The target was a transposase from Enterobacterales, or possibly one domain of it, with the sequence: SHRGSLLLCELIIRWPSLQQLKRARRDTIRNFLNAKGGRAMALTEQRVASIDNAIPLTTDPSVIEANALMATALATQIKVVSEIIKTYDERIEALFDTLPDAELFKSLPGMGPCMGPRMLAALGDNRDRFNSAEEIQNYAGIAPVTERSGQKSWVHWRWQCAKFVRQTFVEWAAKTVNSSYWARLYYQGLREKGKSHQSAIRALAFKWIRIIYRCWKARTQYDEAKYLLALEARHSPLLGNDSNLLIVF

The starting design was a 94-residue minibinder with the sequence: MDKFFELSIRFIRLFKRLLKAEEKGNDKEAKKDLDEIEKLLEELPKSGNKDSSSDSTSSDLIKKQFPELADIYFKAGYYFALLEIKKDEKDKKD

The site was largely helical. The binder's first and third helices lay against a mostly hydrophobic stretch of the target that included Val81, Ile84, Ile85, Tyr88, Ile92 and Leu95. The third helix also reached the target's Leu120 and Ala121, while the second touched a loop at Trp154. All structures and binding effects described here, however plausible, were computed rather than measured.

## Design 1

Carrying E42S+A76L+Y79T+K92R, the binder was predicted to attach far less firmly than the starting design, the initial working design. No reliable pose emerged. The binder's Tyr79 had lain against the target's Tyr88, Arg91, Ile92 and Leu95, and its Ala76 against Tyr88, whereas its Glu42 and Lys92 had made little or no contact. Threonine may have left a cavity and leucine may have crowded Tyr88, but their effects could not be separated.

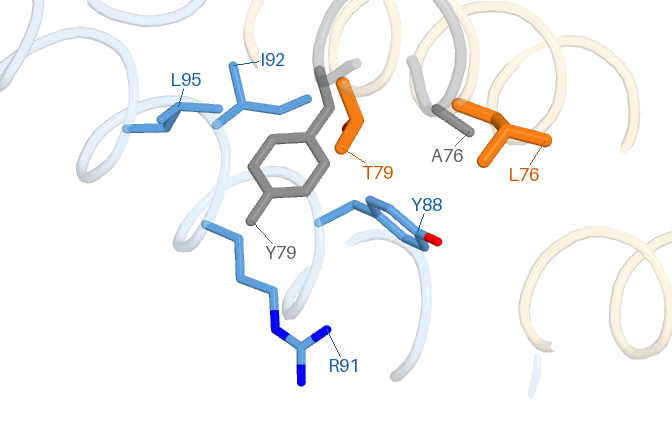
Y79T and A76L beside the target's Tyr88, Arg91, Ile92 and Leu95, with old side chains gray, new ones orange and target residues blue. Dashes in these pictures mark polar contacts in a single prediction; a bond that most other predictions lack is treated as absent in the text.

## Design 2

D2Y likely made the binder neither tighter nor looser. Neither side chain at this position in the first helix touched the target steadily, so the ring apparently had nothing to bury itself against. A new contact between binder Tyr78 and target Trp159 brought no evident benefit, and the mutation was not kept.

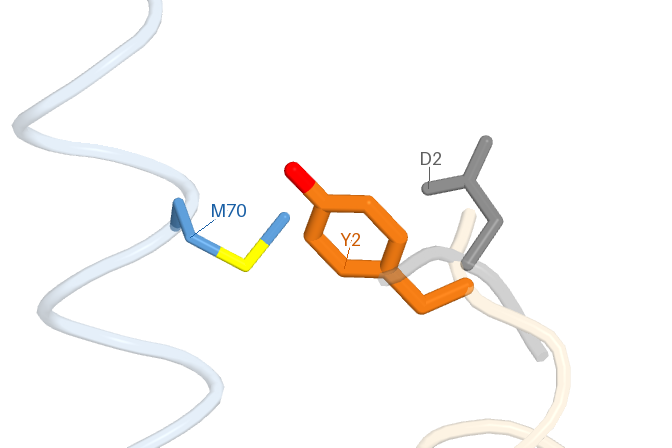
D2Y, shown with the target's Met70.

## Design 3

Predicted binding by the L18M+Q65M+Y78H+Y79K variant trailed far behind that of the working design, and the binder could not be placed with confidence. Its Leu18 and Gln65 had only grazed the target, but its Tyr78 had rested on the target's Ile92, Arg118 and Phe164. Lysine at binder position 79 would bring a positive charge close to the target's Arg91 and Leu95. As in design 1, losing Tyr79 was a plausible but unisolated cause.

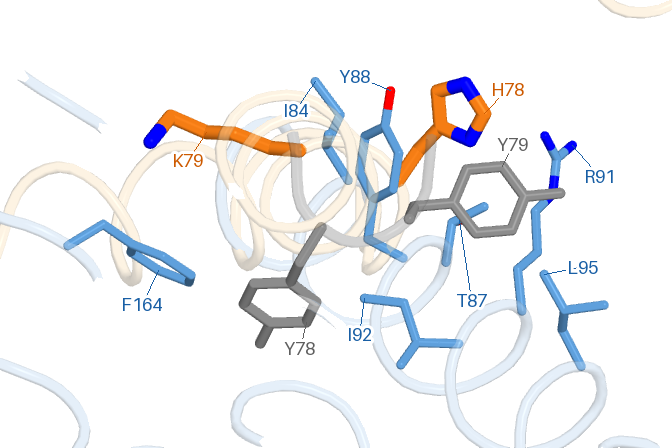
Y78H and Y79K laid onto the earlier pose, near the target's Tyr88, Arg91, Ile92, Leu95 and Phe164.

## Design 4

Against the target, the Y73H variant was predicted to perform on par with the working design. The tyrosine, in the third helix, had brushed the target's Trp157; histidine lay against Trp159 instead, and binder Phe74 gained contact with target Arg118. Either ring seemed acceptable here, and tyrosine was retained.

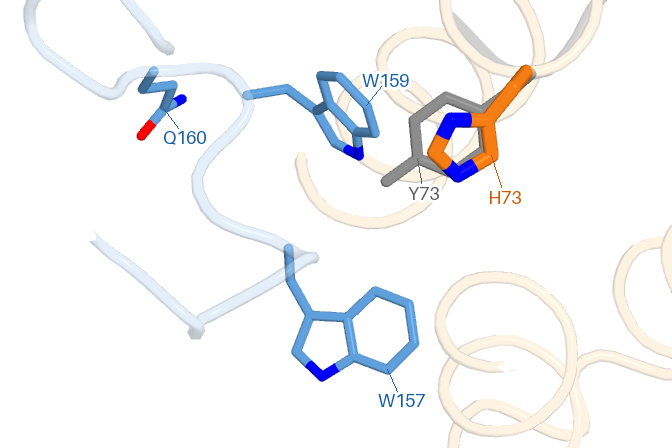
Y73H near the target's Trp157, Trp159 and Gln160.

## Design 5

Carrying L69N, the binder was expected to bind far worse than the working design, and it adopted no dependable pose. Leu69 had only lightly touched the target's Val81, too little to explain the loss. Asparagine is polar and a poor helix former, so it may have disturbed the third helix or the binder's own packing.

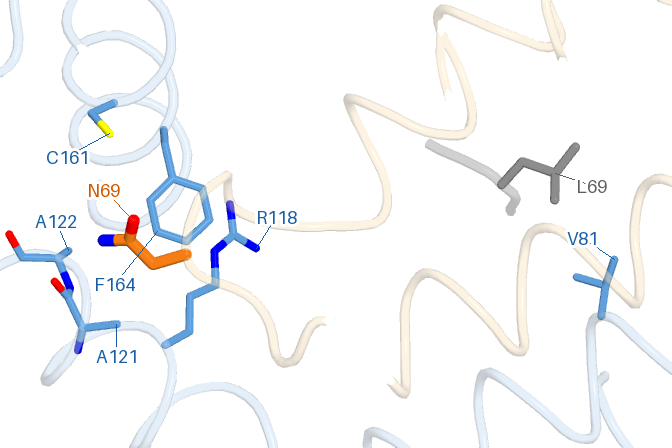
L69N laid onto the earlier pose, with the target's Val81, Arg118, Ala121 and Phe164 among the residues drawn.

## Design 6

Carrying E38K, the binder was predicted to attach more firmly. Neither residue at this second-helix position made steady contact with the target. Nearby, binder Asp35 gained a hydrogen bond to target Trp154, while binder Leu19 lost contact with target Thr87. The benefit therefore seemed indirect, perhaps because lysine relieved repulsion among the acidic residues of its helix. This became the working design.

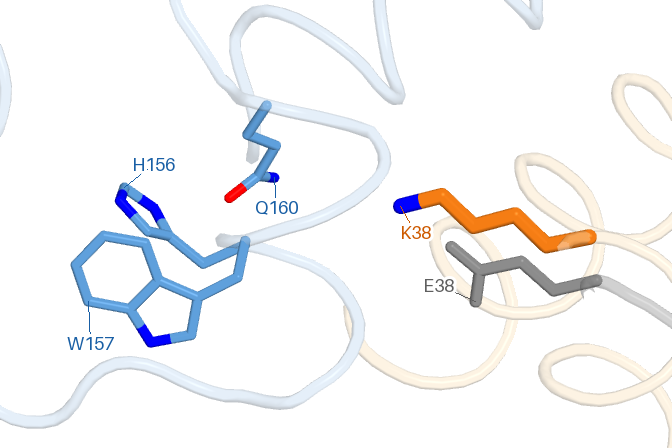
E38K, shown with the target's His156, Trp157 and Gln160.

## Design 7

L19A+K31E+L34F+A81I likely left binding neither tighter nor looser. Binder Ala19 still touched target Tyr88 and made a backbone hydrogen bond to Arg91. Binder Glu31 gave up the lysine's contact with Trp154, but Phe34 spread from that residue onto Val155 and Trp159. Binder Ile81 kept Ala121, exchanging Val155 for His156 and Trp159. Salt bridges from the binder's Glu22 to Arg91 and Asp35 to Arg158 disappeared, possibly offsetting the added hydrophobic contact. None of these mutations was kept.

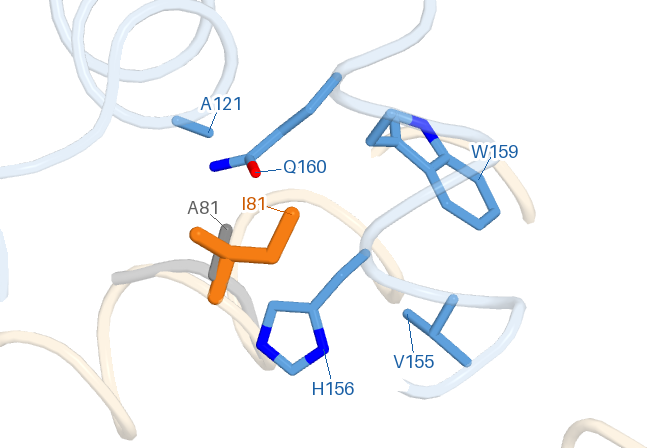
A81I among the target's Ala121, Val155, His156, Trp159 and Gln160.

## Design 8

Modelled binding by the G77H variant fell short of the working design's. The glycine, in the third helix, had just reached the target's Trp159, whereas histidine found no steady partner. The binder's Lys31, Leu34 and Asp35 all lost their hold on target Trp154, suggesting that the added bulk shifted the second helix relative to that loop. Glycine stayed.

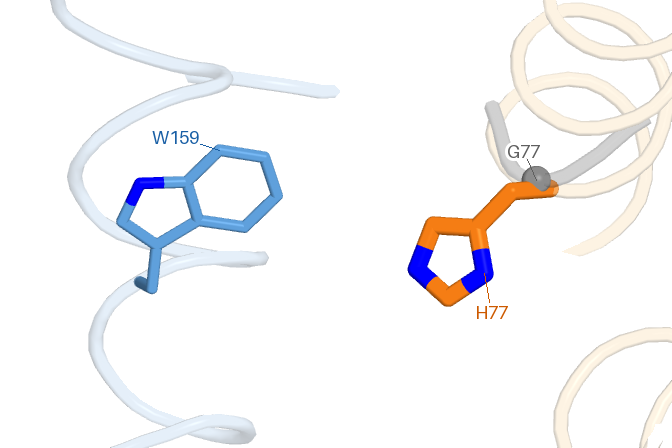
G77H near the target's Trp159.

## Design 9

The S58F+Q65L+G77Y+Y78W variant was predicted to perform worse against the target, despite added packing along the third helix. Binder Phe58 settled on Met70, Ala71 and Leu74, where serine had made only slight contact. Binder Leu65 traded Gln77 for Val81 while keeping Ile78, Tyr77 met Trp157, and Trp78 added Phe164 to its contacts. However, the same links to target Trp154 vanished as in design 8. This cast suspicion on bulk at binder position 77, and the set was dropped.

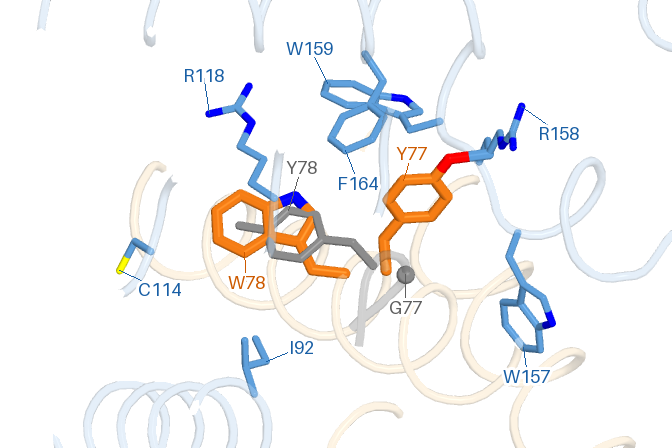
Y78W and G77Y with the target's Ile92, Arg118, Trp157, Trp159 and Phe164.

## Design 10

Carrying K31R+Q65I+E68L+Y78R, the binder was expected to bind better than the working design. Binder Arg31 preserved the contact with Trp154. Binder Ile65 and Leu68 both gained the target's Val81, while keeping Gln77 and Ile78, and Ile85, respectively. Replacing polar side chains with hydrophobic ones plausibly suited this nonpolar surface. Binder Arg78 kept Ile92 and Arg118 and added Pro117, although its charge lay close to that of Arg118. No single mutation could be credited, and all four entered the working design.

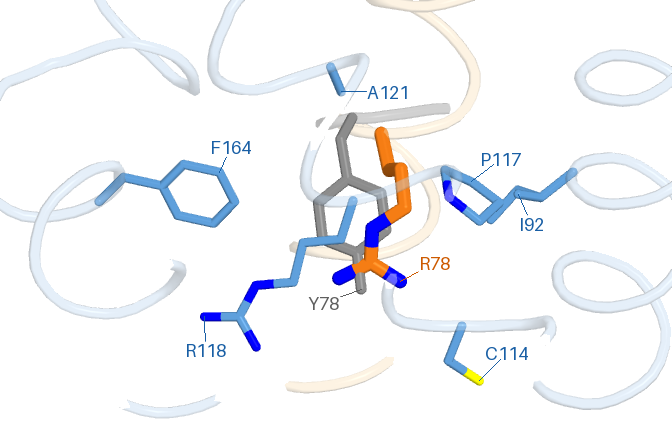
Y78R beside the target's Ile92, Pro117, Arg118 and Phe164.

## Design 11

Carrying I72H, the binder was predicted to attach far less firmly. Ile72, in the third helix, had nestled among the target's Val81, Ile84, Ile85 and Tyr88. Histidine lost Val81, and binder Lys75 parted from Ile85. A flat, polar ring probably fitted this hydrophobic patch poorly and was costly to bury, and isoleucine remained.

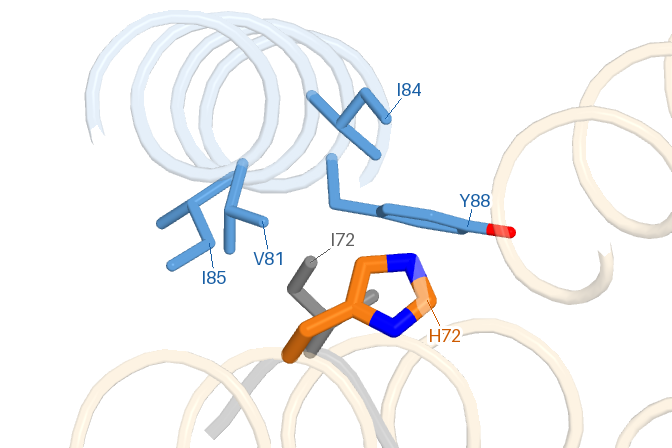
I72H among the target's Val81, Ile84, Ile85 and Tyr88.

## Design 12

L83F likely made the binder no tighter and no looser. Leucine had rested on the target's Leu95, which phenylalanine merely skimmed. Elsewhere, binder Glu23 gained a salt bridge to Arg91, while binder Glu84 lost its hydrogen bond to Ser153. The larger ring appeared to offer no advantage and was not adopted.

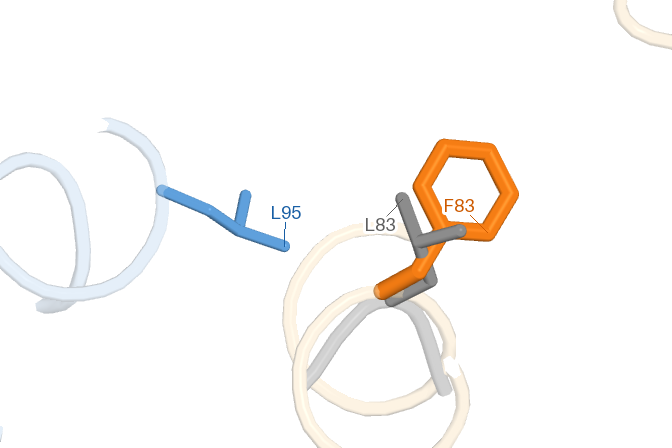
L83F next to the target's Leu95.

## Design 13

Computed binding by the S58P variant resembled that of the working design. Proline sat more closely than serine against the target's Asn67, Met70 and Ala71, and binder Asp55 reached Leu57, but binder Phe74 left Phe164. Proline is often tolerated near the start of a helix, as it seemed to be here, but it was not carried forward.

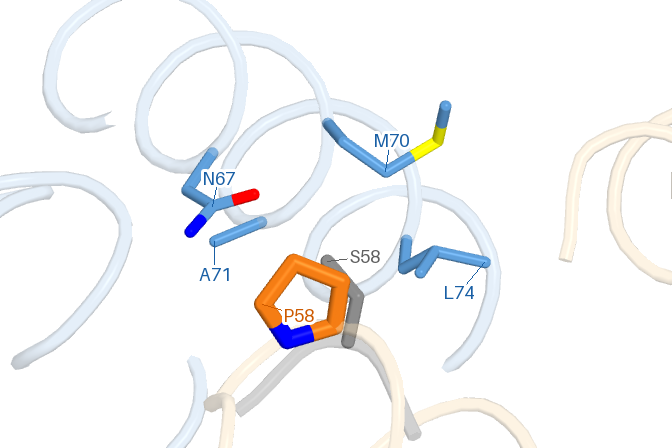
S58P beside the target's Asn67, Met70, Ala71 and Leu74.

## Design 14

Against the target, the A76Y variant was predicted to perform far worse. Alanine had fitted against the target's Tyr88, whereas tyrosine met Cys9, Ile12, Ala75 and Ile78 in a shifted pose. Binder Phe5 lost Gln77, and binder Leu19 lost Ile84 and Tyr88. The original pose apparently had no room for a large side chain here, which may also have mattered for A76L in design 1. Alanine was kept.

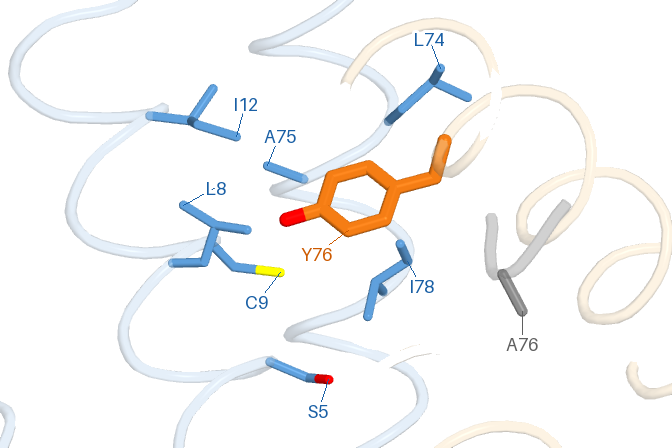
A76Y, with the old binder laid onto the new pose, near the target's Cys9, Ile12, Ala75 and Ile78.

## Design 15

Carrying I85R, the binder was expected to bind worse. Its Ile85, late in the third helix, had contacted the target's Leu99, Leu120, Gly124 and Asp125. Arginine formed a salt bridge with Asp101 but lost Leu120 and Gly124 and approached the like-charged Arg127. The second helix also released target Trp154. The new ion pair apparently could not repay these losses, and the mutation was discarded.

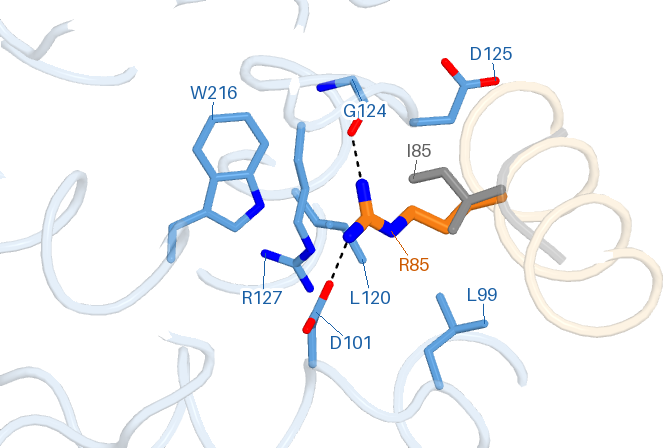
I85R with the target's Leu99, Asp101, Leu120, Gly124, Asp125 and Arg127.

## The resulting binder

Design 10, carrying K31R+E38K+Q65I+E68L+Y78R relative to the start, was the best overall, with a confidently modelled interface and stronger predicted binding. Its sequence was: MDKFFELSIRFIRLFKRLLKAEEKGNDKEARKDLDEIKKLLEELPKSGNKDSSSDSTSSDLIKKIFPLLADIYFKAGRYFALLEIKKDEKDKKD

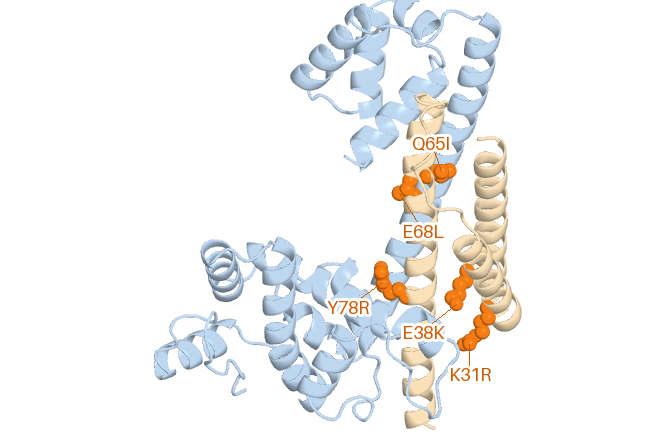
The final complex, with the target pale blue, the binder pale orange and side chains that differ from the start as orange spheres.

The predictions favored a binder whose third helix laid hydrophobic side chains along the target's surface from Ile78 to Leu99. Single mutations supported isoleucine at binder positions 72 and 85, leucine at 69, and small residues at 76 and 77. Combined mutations suggested, less certainly, tyrosine at 79 and aliphatic residues at 65 and 68. The predictions also favored keeping binder positions 31, 34 and 35 against the target's Trp154, since each design that lost all of these contacts fared worse.

The substitutions tried at binder positions 2, 58, 73 and 83 made little difference on their own. The changes to avoid, by these predictions, were polar or charged replacements at 69, 72 and 85, probably also at 79, and bulky side chains at 76 and 77, even when they created new contacts.